Fitting a nanobody to the ATP-cone domain of NrdR

A phenylalanine on one helix of this target, the ATP-cone domain of the transcriptional repressor NrdR from Coxiella burnetii, is ringed by side chains from all three binding loops of the starting nanobody. Nonpolar residues lie nearby, bordered by lysines and arginines. All structures and binding effects described here come from computer modelling, with no laboratory measurement behind them.

Target: PRIIKRDGRRSAFDEEKLRAGLLKALEKRPISTEQIETAVQRIIHKLRARGECEVSSQWLGELVMDELRALDEVAYVRFASVYRSFQDINA

Starting nanobody: QVQLVESGGGLVQAGGSLTLSCVASGRIFSSLAMGWFRQAPGKEREFVAAIFWIFDPTNYADSVKGRFTISRDDAKNTVYLQMNSLKPEETAVYYCAALGPDGRGIGVEDMAYWGQGTQVTVSS

Computed backbone of the complex, before any changes:
Amino acid sequence: PRIIKRDGRRSAFDEEKLRAGLLKALEKRPISTEQIETAVQRIIHKLRARGECEVSSQWLGELVMDELRALDEVAYVRFASVYRSFQDINA
Amino acid sequence: QVQLVESGGGLVQAGGSLTLSCVASGRIFSSLAMGWFRQAPGKEREFVAAIFWIFDPTNYADSVKGRFTISRDDAKNTVYLQMNSLKPEETAVYYCAALGPDGRGIGVEDMAYWGQGTQVTVSS
């Protein structure tokens, strides 16, 4: 599916980018590559189950945060804190 | 470990456009966000724009919204800042920066990696 960004731009979903990003978020955390791959597959499954040709980046970001919370709360809190800076446009 | 190299600065007339580039080298950066900051003579370094790694949401300083666009090219390990309708008060050294492992926001204090900067001069 296509991902609709907040500014209206569209991009193709990229599984490798998702995997790389979860690795970045979980750097230095005691999470195995197998656990990360399971999270990637759960995200892909939910994306396919939604059945839409386009999804918002916000929805997908929330999905990523849900998976991070399940994997490691410390990584989740950091990710959410930084991500919140991009949801709140009042600089 | 991470090197950030800016390019694309120069002299431009008011109302003109410039595109800045920032190439990240060394090991692939493990940052959740990258951004652009600027420092005019005698002023504090200030936030201009940032981009988050996942699905590329962006944030802009109010003074540049609608005129500047941050983007990235993962294949080239490069972040861009397209600056349109430039104003003389935007004359500054522009810095590329990346979030540190302990950073929790997108301010100057959150960035751990900085480039050397590129000069942008906007003449009236």

That phenylalanine is F86, with numbering running sequentially along each chain rather than by an antibody scheme. Each round makes one or more swaps in the binder and is compared with the baseline, the best design so far.

What does L32->E do in CDR1, where the leucine rests against the target's A25, R78 and F79?

Prediction: Affinity increases, and E32 enters the baseline. The glutamate forms a salt bridge with R78, which probably suits this charged edge better than nonpolar contact alone.

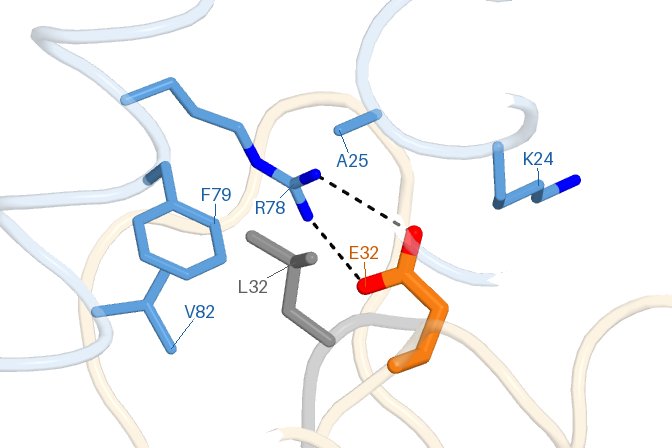
L32->E near target K24, A25, R78 and F79, with the old side chain gray, the new one orange and target residues blue. Dashes in these pictures mark polar contacts in a single prediction; the text goes by what most predictions agree on, which may be fewer bonds.

How does F52->M + I54->M + N59->Q fare in CDR2? F52 meets target F79, V82, Y83 and F86, and I54 meets V64, F79 and Y83. N59 touches F86 and I89 and hydrogen-bonds to the S85 backbone.

Prediction: The combination is advantageous and is carried forward. M52 keeps the aromatic neighbors, M54 extends to L18 and G21, and Q59 retains the S85 bond. Flexible methionines may fit the surface more closely, but this round cannot apportion credit.

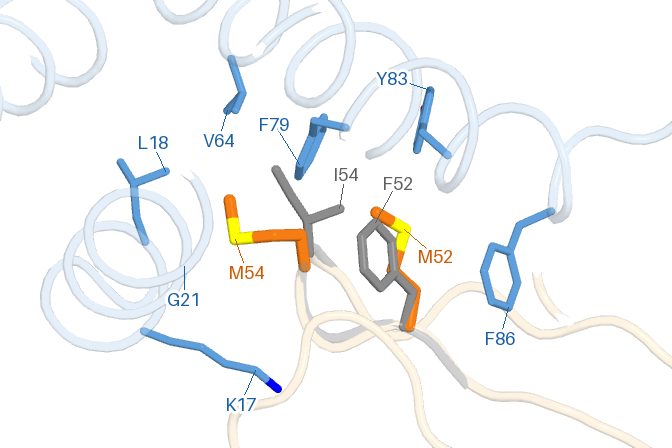
F52->M and I54->M among target L18, G21, V64, F79, Y83 and F86.

What follows from M52->I, given that the methionine nestles among target F79, Y83 and F86?

Prediction: The swap is severely damaging, and the complex can no longer be modelled with confidence. Isoleucine branches right beside the backbone, unlike methionine or phenylalanine, and may not fit between these rings.

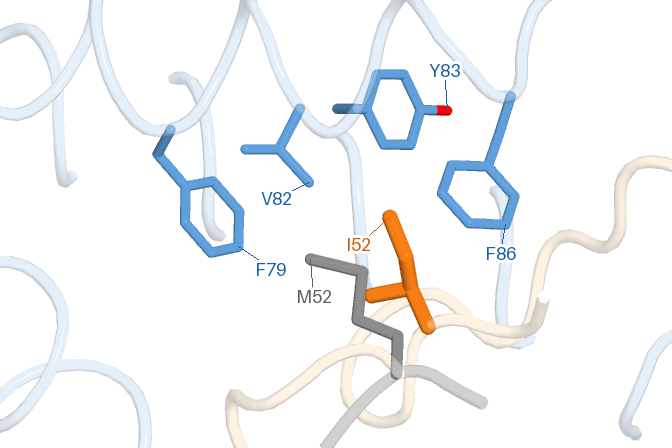
M52->I with target F79, V82, Y83 and F86.

What is the effect of A33->L in CDR1, whose alanine touches target F86?

Prediction: Affinity decreases sharply. Leucine still meets F86, but binder R27 and W53 lose hydrogen bonds to target K24 and K17, respectively. The extra bulk probably nudges the loops out of position.

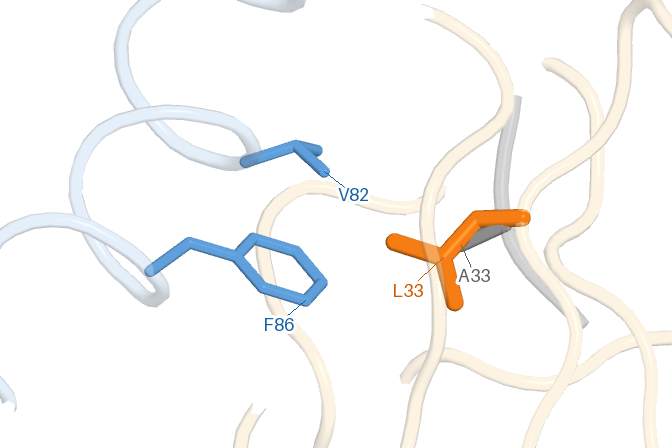
A33->L beside target V82 and F86.

CDR2's D56 forms salt bridges with target K5 and K17 and a backbone hydrogen bond to R9. What happens with D56->L?

Prediction: This is strongly deleterious. Leucine only grazes the lysines, and W53 also loses its bond to the K17 backbone. Although similar in shape to aspartate, leucine cannot balance positive charge, which likely explains the loss.

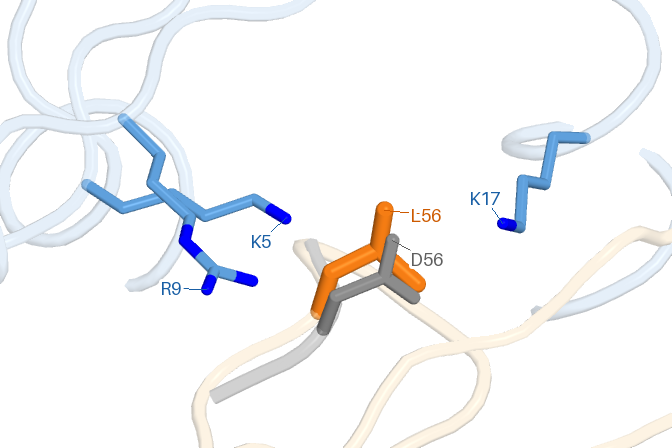
D56->L facing target K5, R9 and K17.

How does W53->Y compare in CDR2, where tryptophan lies against target K17 and A20 and hydrogen-bonds with K17 through both its ring and its backbone?

Prediction: The swap is neutral, so W53 stays. Tyrosine loses the ring's bond, keeps the backbone one and adds contact with G21. Covering this helix may matter more than which ring does it.

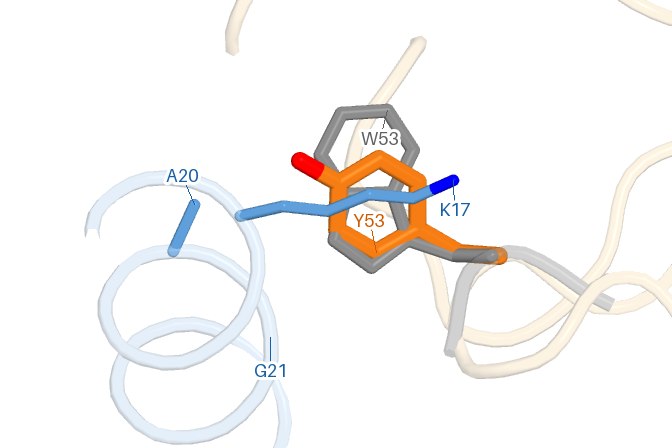
W53->Y against target K17, A20 and G21.

What comes of A50->G in CDR2, where the alanine's methyl group meets target F86?

Prediction: It is tolerated without gain, and the baseline keeps A50. Glycine hardly reaches F86, suggesting that the methyl adds little while other binder residues surround the ring.

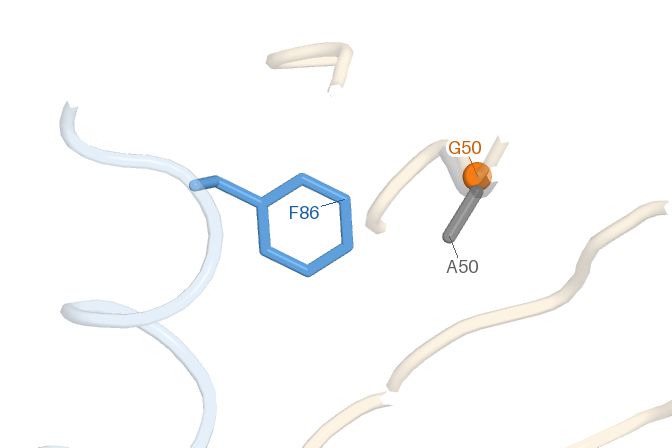
A50->G next to target F86.

CDR2's P57 also leans on target F86. What does P57->T bring?

Prediction: Affinity decreases. Threonine still touches F86, so the contacts offer no clear explanation. Proline restricts the backbone and may help hold the loop in its binding shape.

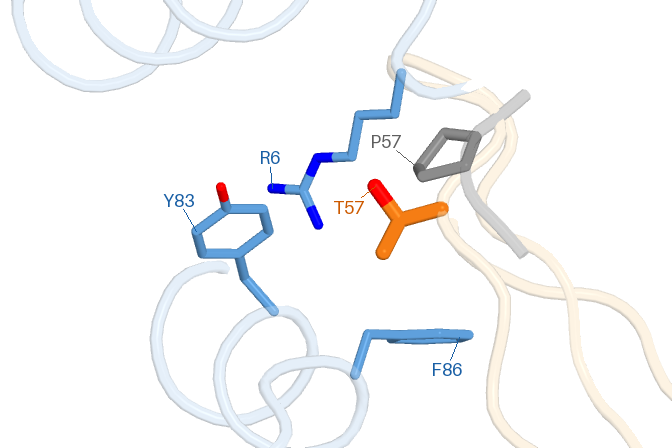
P57->T near target R6, Y83 and F86.

What about L99->E in CDR3, where leucine sits against target V82?

Prediction: The change is deleterious. E99 keeps the V82 contact and forms a salt bridge with R78, but binder E32 loses its own bridge to that arginine. The glutamates appear to compete for one partner, while a charge now sits beside a nonpolar valine.

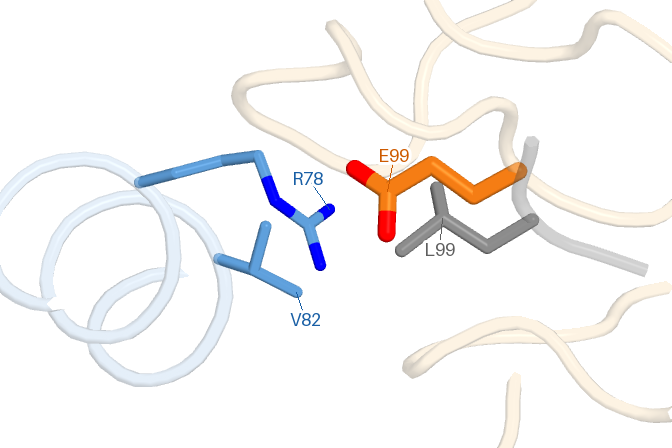
L99->E with target R78 and V82.

M54 in CDR2 spans target L18, G21, V64 and F79. How does M54->V perform?

Prediction: This swap is damaging. Of those partners, valine keeps only F79, and binder W53 and D56 lose hydrogen bonds. It is probably too short to fill the pocket.

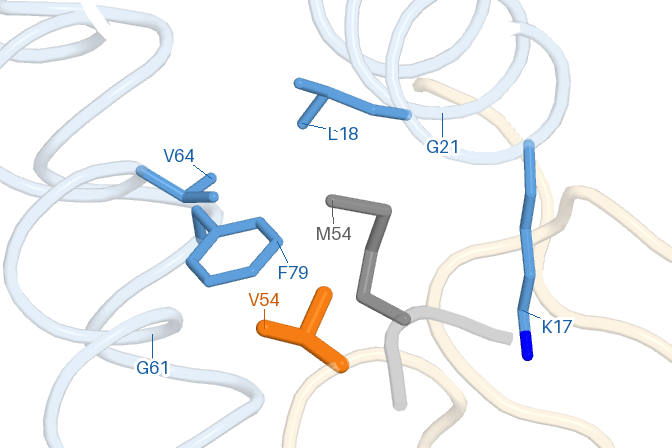
M54->V among target L18, G21, V64 and F79.

And M54->I, which puts the starting residue back into that same pocket?

Prediction: Affinity decreases. Isoleucine touches V64, F79 and Y83 but misses L18 and G21. This isolates part of the earlier combined swap and supports a contribution from M54, probably through its longer reach.

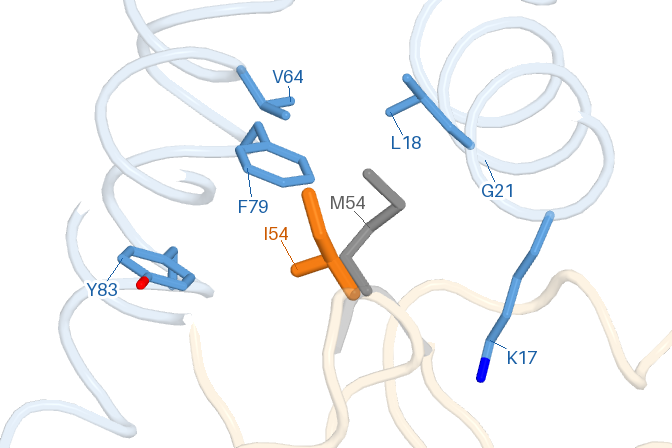
M54->I with target L18, G21, V64, F79 and Y83.

What results from F55->L in CDR2, where the ring lies along target L60, G61 and V64?

Prediction: The swap is beneficial, and L55 joins the baseline. Leucine keeps L60 and meets S57 while giving up G61 and V64. A smaller nonpolar group may settle more easily against this helix, though the contacts alone do not show why.

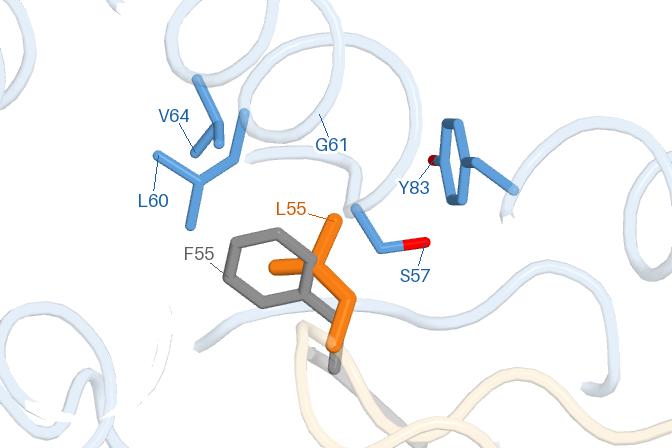
F55->L beside target S57, L60, G61, V64 and Y83.

What does W53->F do, with tryptophan resting on target K17 and A20 and bonding to the K17 backbone?

Prediction: Affinity is essentially unchanged, and W53 remains. Phenylalanine covers K17, A20 and G21 and bonds to K17 through its own backbone. As with tyrosine, a smaller ring seems sufficient.

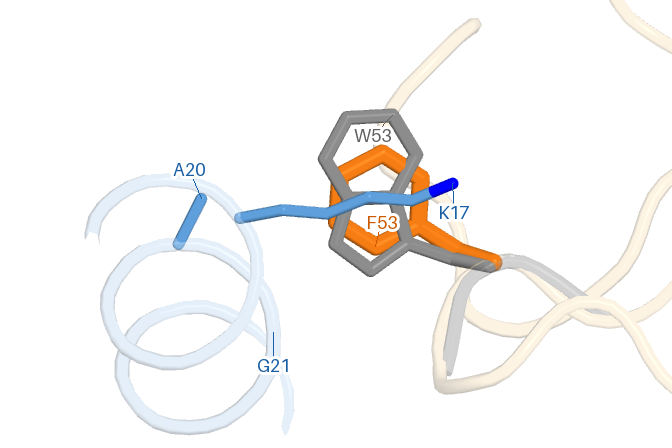
W53->F against target K17, A20 and G21.

F29 in CDR1 has no consistent contact with the target. What is the outcome of F29->L?

Prediction: Affinity increases, so L29 is kept. Its backbone hydrogen-bonds to target K24, replacing a bond from binder R27. Binder S30 also bonds to target E27, W53 reaches K24 and M54 reaches L22, while A33 leaves F86. The benefit is probably indirect, through a reseating of the loops.

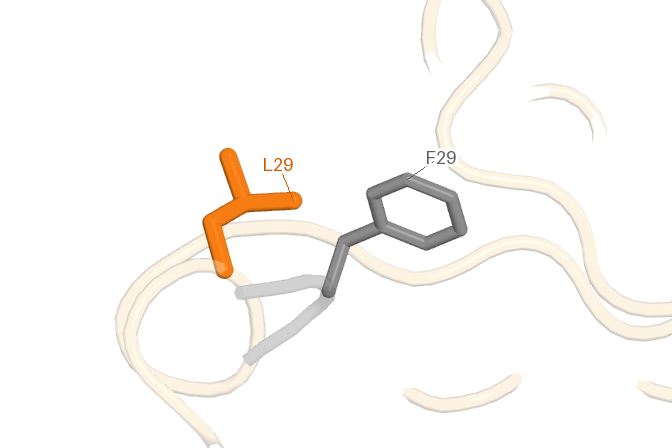
F29->L with the old binder overlaid on the new pose and no target residue near enough to be drawn.

How does W53->F fare on this baseline, where tryptophan touches target K24 as well as K17 and A20?

Prediction: It is neutral, and tryptophan is retained. Phenylalanine keeps those neighbors and adds G21 but makes no hydrogen bond to K17. The ring's coverage again seems to count for more than those bonds.

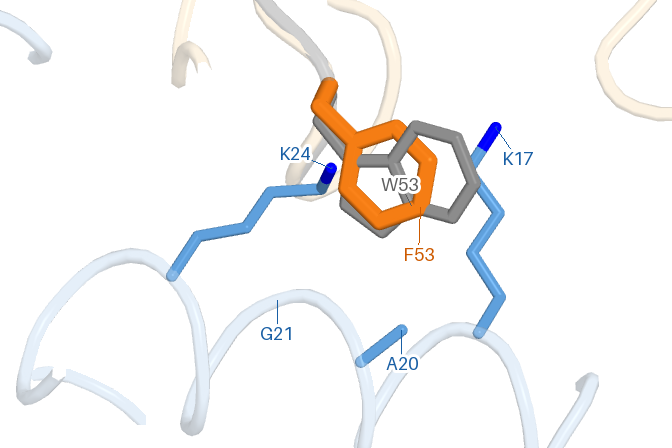
W53->F along target K17, A20, G21 and K24.

What happens with M54->L, now that methionine contacts target L18, G21, L22, V64 and F79?

Prediction: The swap is deleterious. Leucine loses G21 and L22, and binder L55 parts from Y83. Together with valine and isoleucine, this suggests that the pocket prefers a long, unbranched chain to nonpolar bulk alone.

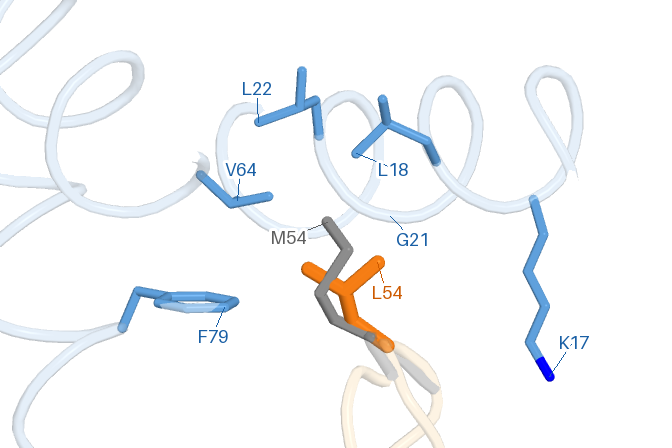
M54->L among target L18, G21, L22, V64 and F79.

T58 in CDR2 only brushes target D7, R9 and F86. What does T58->A do?

Prediction: Affinity decreases steeply. Alanine remains faintly in touch with F86, while binder E32 leaves K24 and A25 and W53 loses its bond to the K17 backbone. Threonine's own contacts cannot explain so large an effect; it may support the loop's shape.

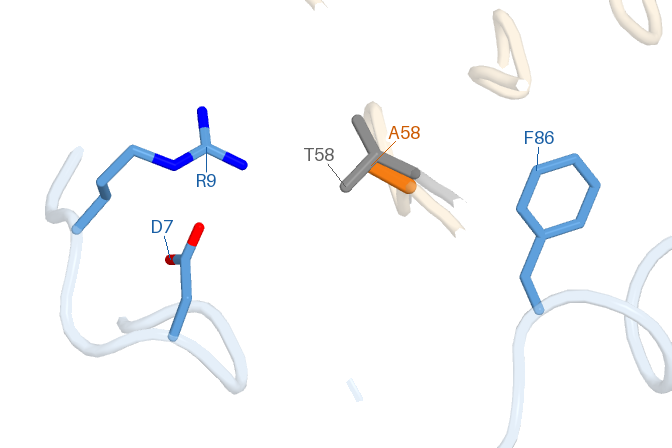
T58->A near target D7, R9 and F86.

How does S31->Y turn out in CDR1, where serine makes only glancing contact with target K24?

Prediction: It is highly damaging. Tyrosine merely skims R78, and binder L29 and S30 lose their hydrogen bonds to target K24 and E27. The large ring probably displaces the loop while offering little in return.

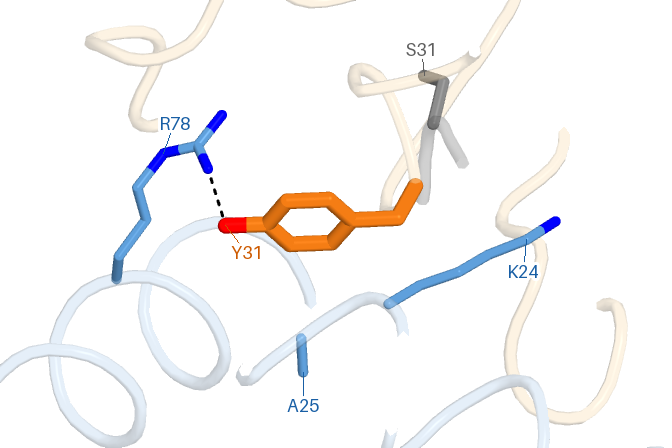
S31->Y with target K24, A25 and R78.

What is the effect of I106->P in CDR3, where isoleucine covers target S85 and F86?

Prediction: The swap is strongly deleterious. Proline keeps F86 but loses S85, and binder E32 and W53 lose contacts farther away. Its short, rigid ring may both cover less surface and distort CDR3.

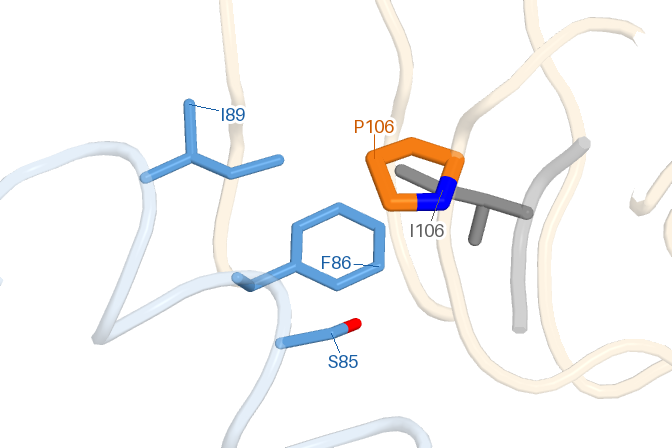
I106->P beside target S85, F86 and I89.

The best design overall carries F29->L + L32->E + F52->M + I54->M + F55->L + N59->Q. Its interface is modelled with confidence, and its predicted affinity is far above that of the starting nanobody.

Final nanobody: QVQLVESGGGLVQAGGSLTLSCVASGRILSSEAMGWFRQAPGKEREFVAAIMWMLDPTQYADSVKGRFTISRDDAKNTVYLQMNSLKPEETAVYYCAALGPDGRGIGVEDMAYWGQGTQVTVSS

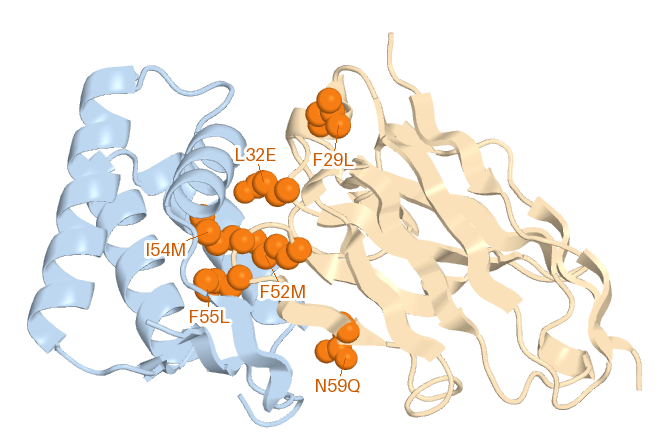
The whole final complex, with the target pale blue, the binder pale orange and side chains that differ from the start as orange spheres.

The predictions favor a binder with a closely fitted nonpolar center, supplied mostly by CDR2. Binder M54 reaches the pocket formed by target L18, G21, L22, V64 and F79, while M52 lies among F79, V82, Y83 and F86. Leucine is preferred to phenylalanine at binder position 55, against target L60, and at 29, where the effect seems indirect. Position 53 accepts any of the aromatic rings tried. Binder P57 and I106 flank target F86, and L99 covers V82.

Around this center, the predictions favor acidic side chains facing the target's positive charges: D56 for K5 and K17, and E32 for R78, which also hydrogen-bonds with the CDR3 backbone. They argue against a competing acid at binder position 99, isoleucine at 52, shorter branched chains at 54, added bulk at 31 or 33 and proline at 106. They also favor keeping binder P57 and T58, which appear to matter beyond the target residues they touch.